Notebook: a 90-residue minibinder on a VOC domain-containing protein

The surface covered here is a largely polar, positively charged patch, where exposed strands meet a lysine-bearing loop. It belongs to a VOC domain-containing protein from Alphaproteobacteria. Every structure and every binding outcome below is computed; nothing has been measured.

Target sequence: MAKIKHIAIVTMDPPKLAEFYTKVFDMKILHQSKGGATYLTDGYLNVALLPNKAEGKPNGLNHFGFEIEDQEEIAKRIVKFGINPPAPRPRNRPYAEKRGCDPEGNNFDLSVHGFQQVEYEADRERGVKRV
Starting binder: GETYSEGPSRLYDEMLEAAKTPEAREALFDRFIIVGQQDDSYANPGKKAVPFSEEFIEELFAEIAKYFSPEEVAAFRARLNEIKEAARRQ

Predicted complex (target, then binder):
């Protein structure tokens, strides 16, 4: 059964926005990357606050992510619904995590490993896990 | 679609192949992962990949100058300019 496990927000100032969520909702900071992202959790979801690094991209809710059991089954269902199949992420090829789009153009991530164990290429080389 | 940011993804791959140390690869990953995470063009025919901001470009090149020779940095800038020219024609 699919579960929403990830929300990503594009913001001009991730640490400043993180302060709101930590003070108002007692969310915890899981990680702050050298590239400027802050990752928060409530114990269930990973909330990524991503610094806006693209020309003309609006701030705000950007995408969400499903933890799923079977990438092929979900891809078949998406295609049967008349939507493009999910695309692979080319930079993290050892894990075949994919990103799809709903009928109105909202992107979502698909992971069979969940977002508690998402690995970045650099982290794998160093033996570090992220939540 | 095969890729969501073909030009920028290719530039990232080229830089990774040229990187000689784990530290250089980590610096590249930290900069490019943020752009990839917010790219909403995946399988999405209604949206195009948005160009890097000038802020990102300056941050990227300031960081990689610590790990690459001036000749390598100049080659990457030329490559980025080629990507920008190709995107402008779309």
């Amino acid at each position: 059964m699919a579960k929403i496990k990830h929300i990503a927000i594009v913001t001009m100032d991730p640490p400043k926005l993180a302060e709101f969520y930590t003070k108002v909702f007692d969310m915890k900071i899981l990680h702050q990357s050298k590239g400027g992202a802050t990752y928060l959790t409530d114990g269930y979801l990973n909330v990524a606050l991503l610094p806006n690094k693209a020309e003309g991209k609006p701030n705000g809710l950007n995408h969400f992510g499903f933890e799923i059991e079977d990438q092929e089954e979900i891809a078949k269902r998406i295609v049967k619904f008349g939507i493009n199949p999910p695309a692979p992420r080319p930079r993290n090829r050892p894990y075949a995590e994919k990103r799809g789009c709903d009928p109105e153009g909202n992107n979502f991530d698909l992971s069979v490993h969940g977002f508690q164990q998402v690995e970045y290429e650099a982290d794998r080389e160093r033996g570090v896990k992220r939540v | 679609g095969e890729t969501y940011s073909e030009g920028p993804s290719r530039l990232y791959d080229e830089m990774l192949e040229a990187a000689k140390t784990p530290e250089a690869r980590e610096a590249l990953f930290d900069r490019f992962i943020i752009v990839g995470q917010q790219d909403d063009s995946y399988a999405n025919p209604g949206k195009k990949a948005v160009p890097f901001s000038e802020e990102f470009i300056e941050e990227l090149f300031a960081e990689i100058a610590k790990y690459f020779s001036p000749e390598e940095v100049a080659a990457f800038r030329a490559r980025l300019n080629e990507i920008k020219e190709a995107a402008r024609r779309q």

In the starting model, the binder's second helix and the loop after it do most of the work. Q37 reaches the target's strand residues Y39 and L50, while Q38 hydrogen-bonds to the backbone of the target's P51 and K53. Three acids form salt bridges: E26 with the target's R126, D40 with K57 and E59 with K53. V50 and P51 lie along the target's loop at A54 and E55, and N44 meets C101 and G105. Each round changes the running best, which at first is this starting design.

Round 1. E26D, D40E and V50E go in together, and the set is computed to be unfavorable; the running best stays. E26 and D40 hold salt bridges with the target's R126 and K57, and V50 touches the target's A54 and E55. The variant's own contacts cannot be modelled reliably. One plausible factor is V50E, which brings a negative charge toward the target's E55.

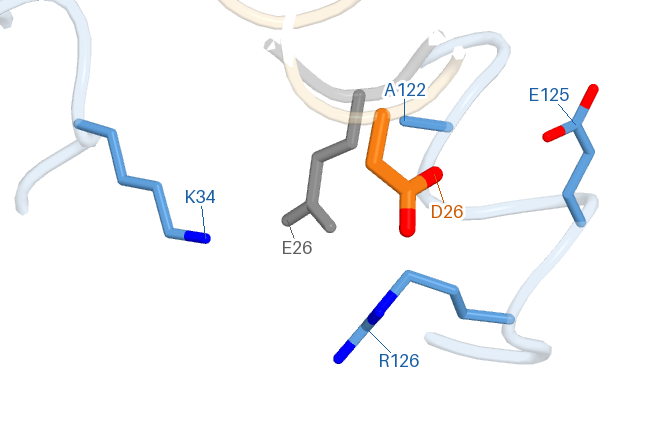
Close-up of E26D laid onto the earlier design's pose, with the old side chain in gray, the new one in orange and the target's K34, A122, E125 and R126 in blue. Dashes in these pictures mark polar contacts in a single prediction; only those that persist from model to model count as bonds in the text.

Round 2. The substitutions are D30Y + V50W on the starting design. Predicted binding is weaker, so nothing is carried forward. D30, in the second helix, rests against the target's K34, and V50 sits in the loop beside A54 and E55. Both become large aromatics, but without a dependable model of the new contacts the drop stays unexplained.

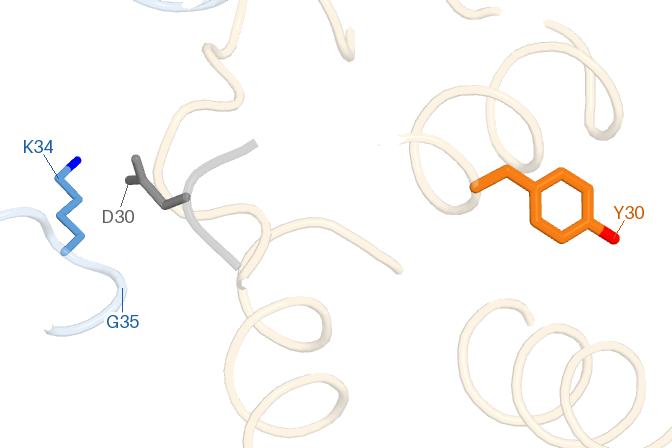
Close-up of D30Y laid onto the earlier design's pose, with the target's K34 and G35.

Round 3. D30Y + V50W is tried again with K84R added. Predicted affinity falls relative to the starting design, which remains the running best. K84, in the last helix, has no lasting contact with the target, and its replacement keeps the positive charge. The new placement is again uncertain, and the contacts offer no explanation.

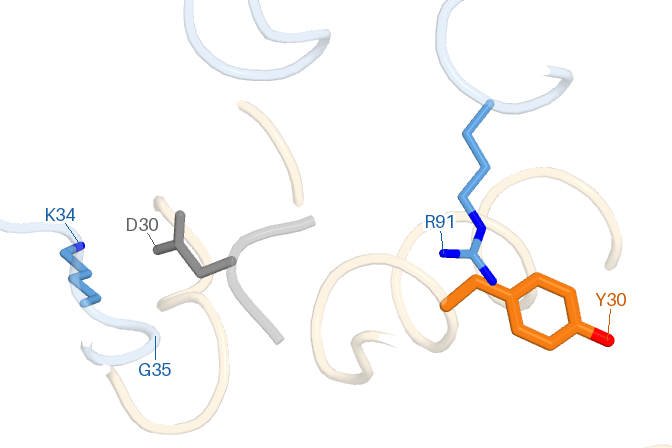
Close-up of D30Y laid onto the earlier design's pose, with the target's K34, G35 and R91.

Round 4. Y42T + K47L leaves predicted binding about where it was, and the running best is kept. Y42 is a loop residue lying against the target's R89 and R99; K47 only grazes G105. Threonine is smaller and has no ring, yet no cost appears. The new contacts are not resolved well enough to say why.

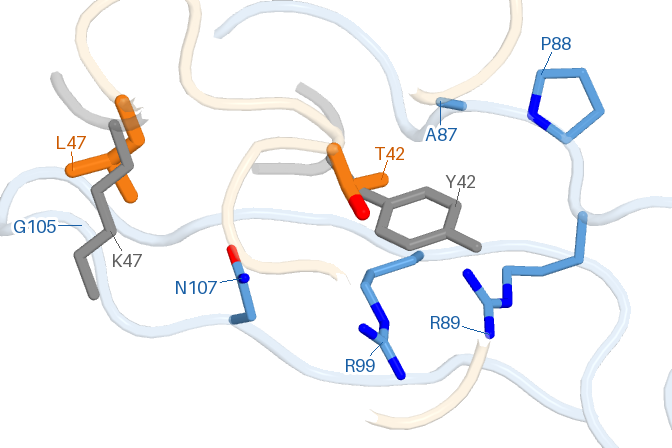
Close-up of Y42T and K47L, with the target's A87, P88, R89, R99, G105 and N107.

Round 5. R31T, D40N and F52L together are predicted to bind more weakly than the starting design, which stays in place. R31 brushes the target's K34 and G35, and F52 brushes K53, A54 and E55. D40 has the firmer role, a salt bridge with the target's K57 plus contact with N107. Asparagine is uncharged and cannot keep that salt bridge, which may contribute to the loss.

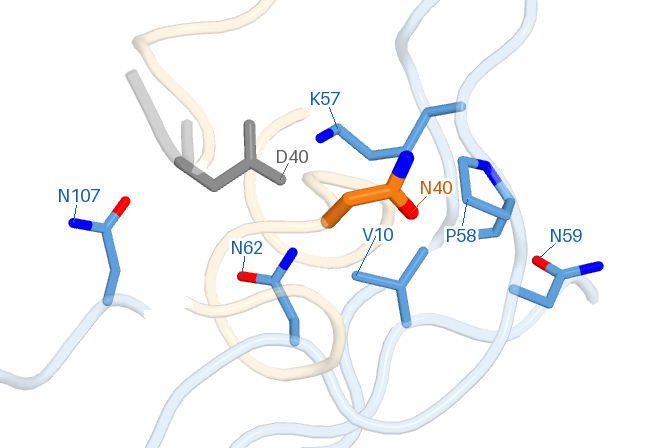
Close-up of D40N laid onto the earlier design's pose, with the target's V10, K57, P58, N59, N62 and N107.

Round 6. With L16Y + P45N, predicted affinity is essentially unchanged, and the running best stands. Y16, in the first helix, now touches the target's N92, where L16 had no lasting contact. N45 gains contact with the target's G105 and a side-chain hydrogen bond to its backbone, but neighboring N44 gives up that same bond and its contacts with C101 and G105. The level result may reflect this exchange of one asparagine for another.

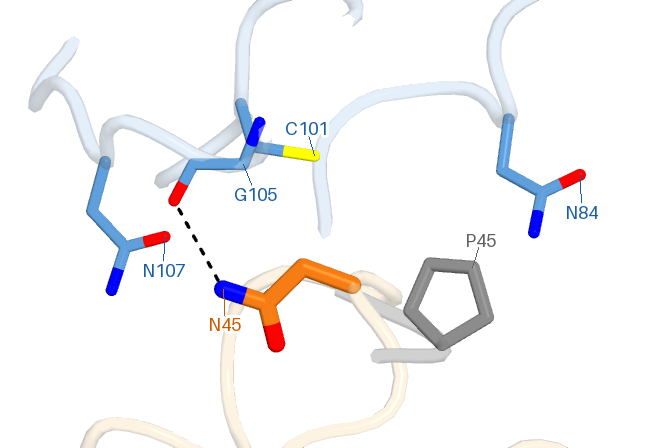
Close-up of P45N, with the target's N84, C101, G105 and N107.

Round 7. E26P, Q38K and P51K are introduced into the starting design. The combination is computed to be unfavorable and is not kept. E26 pairs with the target's R126, Q38 bonds to the backbone of P51 and K53, and P51 shares a backbone-to-backbone hydrogen bond with E55. How the variant sits is unclear. Proline fits poorly within a helix and carries no charge for R126, so E26P is a likely contributor, though not an isolated one.

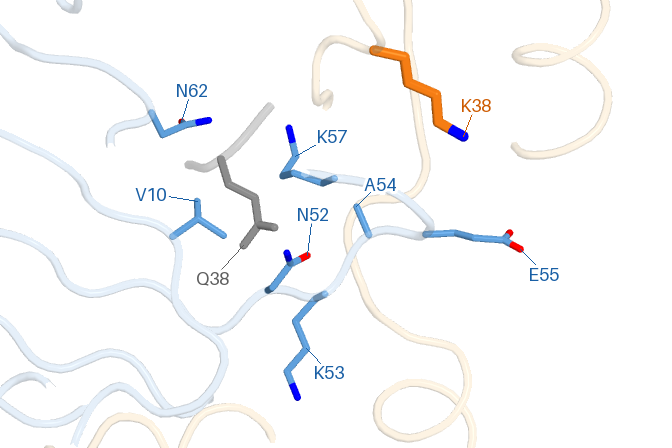
Close-up of Q38K laid onto the earlier design's pose, with the target's V10, N52, K53, A54, E55, K57 and N62.

Round 8. F32N + A43L comes next, and predicted binding is weaker; the starting design remains the running best. A43 lightly touches the target's N84, P85, A87, R99 and C101. F32 sits in the second helix without lasting contact with the target, so its large nonpolar ring may matter more to the binder's own fold, where asparagine would be a poor stand-in. The two effects are not separated.

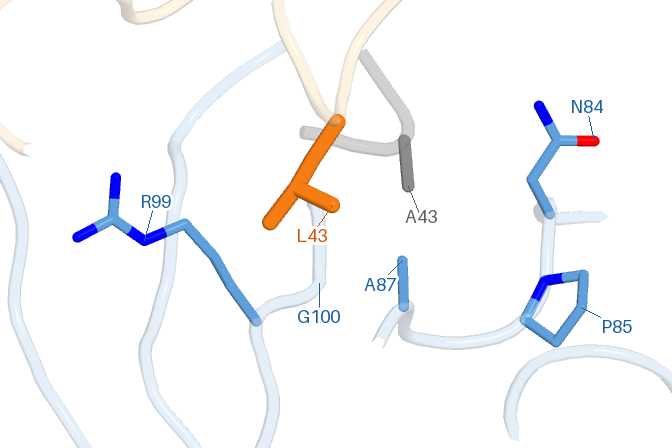
Close-up of A43L, with the target's N84, P85, A87, R99 and G100.

Round 9. The set is R31Q, V50D and E59Q, and its predicted affinity falls, leaving the running best as it was. E59, in the third helix, forms a salt bridge with the target's K53; V50 lies against A54 and E55. The variant's contacts are uncertain, but the charges run the wrong way: glutamine gives up the attraction to K53, and aspartate adds a negative charge near E55. Either could plausibly hurt.

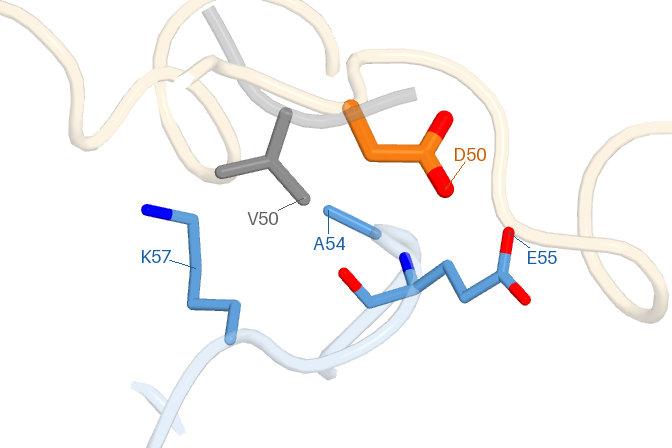
Close-up of V50D laid onto the earlier design's pose, with the target's A54, E55 and K57.

Round 10. F29L + N44D is computed to be neutral, so the starting design is retained. F29, in the second helix, touches the target's E121, while L29 touches Y120 instead. D44 keeps contact with the target's C101 but loses G105, including the side-chain hydrogen bond to its backbone. The contacts do not show why that loss goes unpunished.

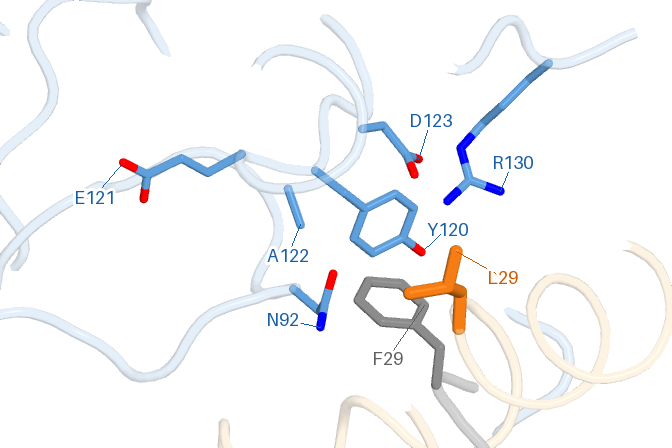
Close-up of F29L, with the target's N92, Y120, E121, A122, D123 and R130.

Round 11. V50W, P51L and F52L are made together in the loop before the third helix. Predicted binding is stronger, and this triple variant becomes the running best. W50 touches the target's A54, G56, K57 and P58, where V50 had reached only A54 and E55. L51 keeps the backbone-to-backbone hydrogen bond with the target's E55, and L52 still only grazes the loop. The broad aromatic ring probably helps by covering more of that loop, but its neighbors changed too, and V50W was also present in two unfavorable sets.

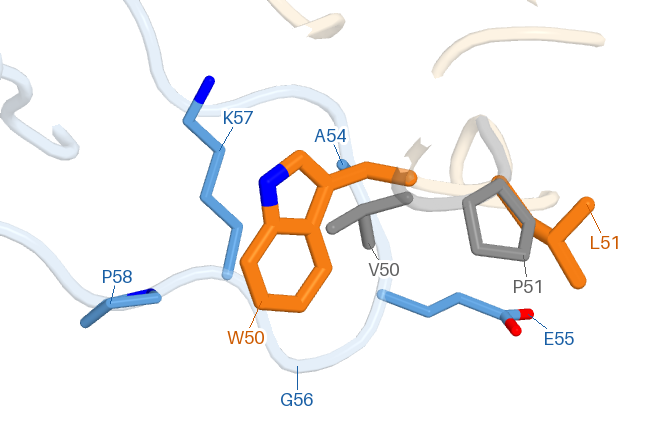
Close-up of V50W and P51L, with the target's A54, E55, G56, K57 and P58.

Round 12. On the new running best, I33A, N44L and L51F are predicted to bind more weakly, and they are dropped. N44 had been hydrogen-bonding to the target's N107 and to the backbone of G105; L44 merely contacts E104 and G105. F51 preserves the backbone link to E55, and A33 still brushes R93. Leucine's side chain cannot hydrogen-bond, a reasonable suspect, although round 10 lost the G105 bond without a predicted penalty.

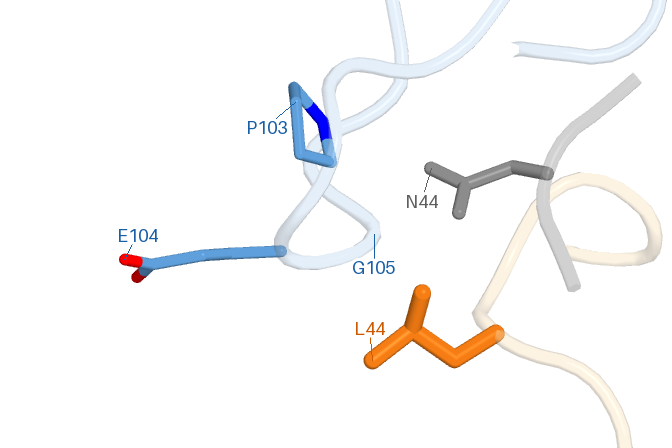
Close-up of N44L with the old binder laid onto the new pose, and the target's P103, E104 and G105.

Round 13. D40R, Y42N and L52I enter the running best from round 11. Predicted affinity falls by a large margin, and that design stays. D40 pairs with the target's K57, while Y42 hydrogen-bonds to R89 and R99 and also lies against P90. No trustworthy contacts are available for the variant. Arginine would set positive charge against K57, so repulsion is a likely part of the loss, alongside whatever Y42N costs.

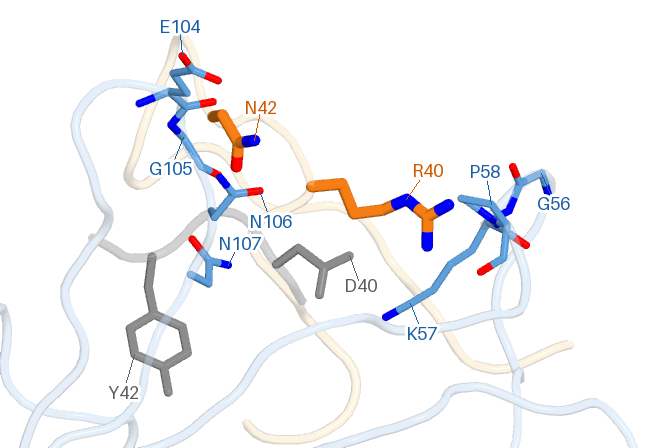
Close-up of Y42N and D40R laid onto the earlier design's pose, with the target's G56, K57, P58, E104, G105, N106 and N107.

Round 14. E26W + W50Q is computed to be strongly unfavorable, and the running best is unchanged. In this design E26 forms its salt bridge with the target's K34, and W50 covers A54, G56, K57 and P58. Tryptophan has no charge to offer K34, and glutamine lacks the broad ring at position 50. Both losses may count; the pair cannot divide them.

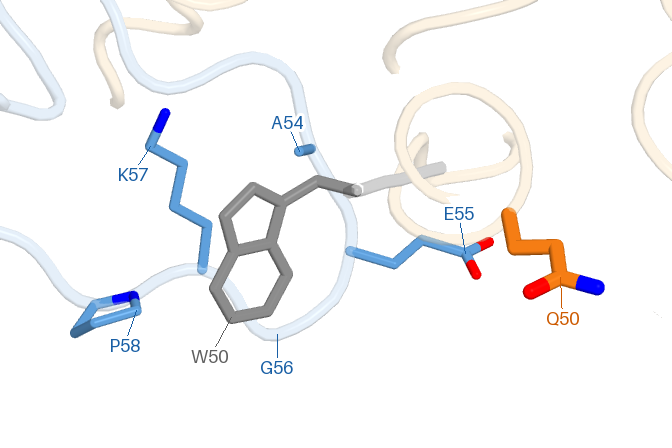
Close-up of W50Q laid onto the earlier design's pose, with the target's A54, E55, G56, K57 and P58.

Round 15. The three substitutions Q37E, Q38N and F56E give weaker predicted binding, and none is kept. Yet E37 still hydrogen-bonds to the target's Y39 and touches L50, N38 still bonds to the backbone of P51 and K53, and E56 even adds a salt bridge with K53. W50 does lose its contact with the target's A54. With most contacts kept or gained, the list does not account for the drop.

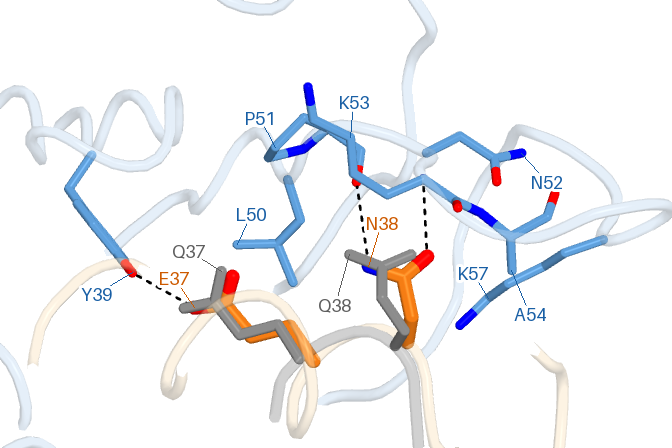
Close-up of Q38N and Q37E, with the target's Y39, L50, P51, N52, K53, A54 and K57.

Round 16. Q37M + K84R is computed to be favorable and becomes the running best. M37 gives up the hydrogen bond to the target's Y39 but stays against L50, and its backbone now bonds to K57. R84 has no lasting contact with the target. Elsewhere, the binder's K47 gains a bond to the backbone of G105, while E26 loses its salt bridge with K34. Methionine's nonpolar side chain suits L50, a probable but unisolated benefit.

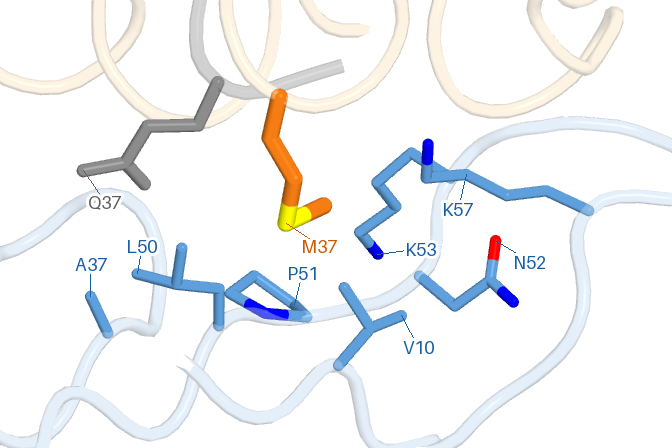
Close-up of Q37M, with the target's V10, A37, L50, P51, N52, K53 and K57.

Round 17. F32I + M37V follows, and predicted binding is far weaker; the design from round 16 stays. M37 lies against the target's L50, whereas F32 has no steady partner on the target. The variant's contacts are unresolved. Valine is nonpolar but shorter than methionine, so it may fill the space by L50 less well, and the change at F32 may add to the damage.

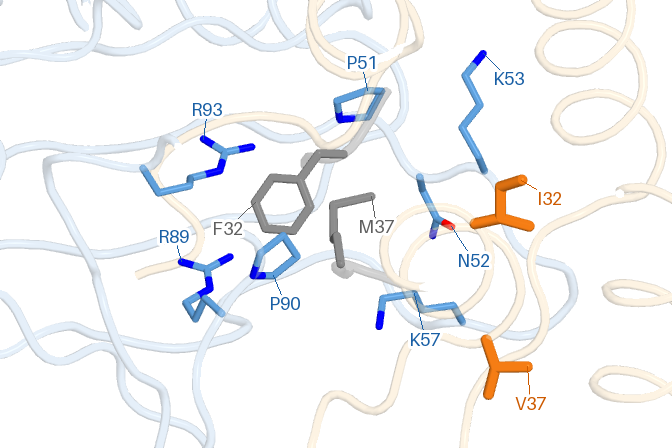
Close-up of M37V and F32I laid onto the earlier design's pose, with the target's P51, N52, K53, K57, R89, P90 and R93.

Round 18. P8L + D30Y is predicted to bind far more tightly, and it is the new running best. Y30 touches the target's K34 and G35 and hydrogen-bonds to E119, whereas D30 had only touched K34. The whole binder also shifts: Y12 bonds to the backbone of the target's G127 and D13 forms a salt bridge with R91, while D40 releases K57. L8 makes no lasting contact. Tyrosine offers both a ring and a polar group, which may suit this spot, but the shift and P8L blur the credit, and D30Y sat in two unfavorable sets on the starting design.

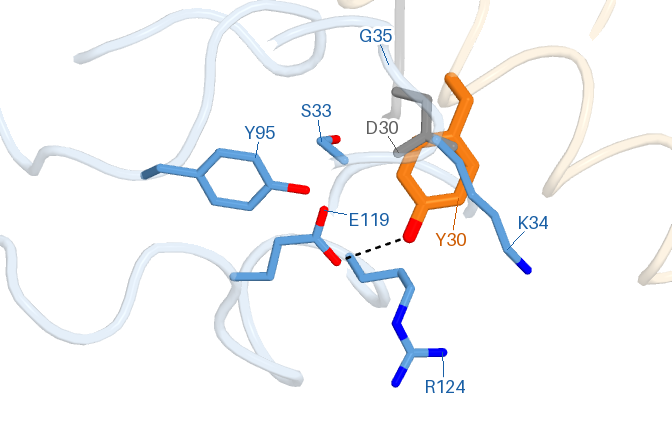
Close-up of D30Y, with the target's S33, K34, G35, Y95, E119 and R124.

Round 19. D13E + E54A gives weaker predicted binding, so the design from round 18 is kept. E13 holds the salt bridge with the target's R91 but loses contact with V131. E54 had sat near the target's E55, two negative charges together, yet removing one brings no net gain. The binder's E17 also loses its backbone bond to R130, and R25 its contact with V128. Glutamate's extra length may fit less well at position 13, though the pair leaves this open.

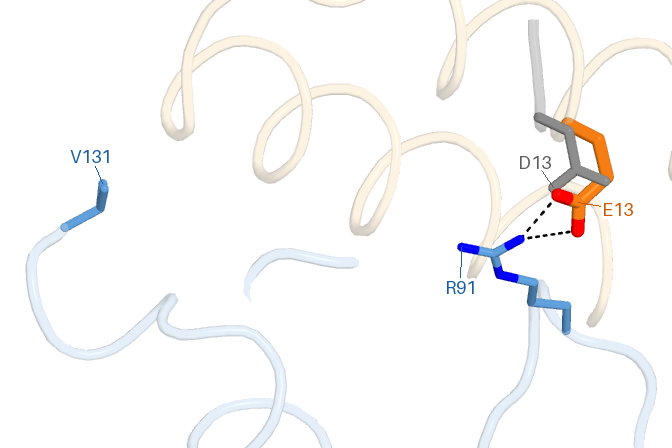
Close-up of D13E, with the target's R91 and V131.

The overall best is the design from round 18, with predicted binding far stronger than the start.

Best design: GETYSEGLSRLYDEMLEAAKTPEAREALFYRFIIVGMQDDSYANPGKKAWLLSEEFIEELFAEIAKYFSPEEVAAFRARLNEIREAARRQ

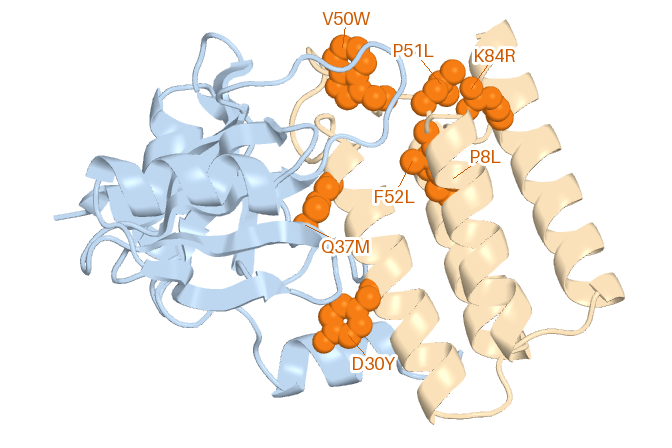
The whole final complex, with the target in pale blue, the binder in pale orange and the side chains that differ from the start as orange spheres.

What this target wants, as far as the predictions favor anything, is a binder whose second helix and following loop hold the strands and the lysine-bearing loop, with the first helix adding contacts at the target's R91, G127 and V131. Position 50 favors a broad aromatic over the target's A54 to P58: tryptophan rises in company with P51L and F52L, and sets that put an acid or glutamine there fall. Position 37 favors a long nonpolar side chain against L50. Position 30 favors tyrosine near K34 and E119, but only in the later design, so its value seems to depend on context.

Acids suit the basic patches: E26 by K34, D13 by R91 and E59 by K53. Every set that replaces one of them falls, though never as a single change. D40 also looks worth keeping, since glutamate, asparagine and arginine all appear in losing sets; its salt bridge with K57 cannot be the whole reason, because the best design lacks it. Q38 is best left alone, as is F32, which may support the fold. N44 and Y42 are less certain, each having one neutral set and one losing one.

The predictions advise against positive charge facing K57, added acid at position 50 near E55, and proline within the second helix. Since most of these substitutions were tested in company, each is a lean worth testing singly, not a rule.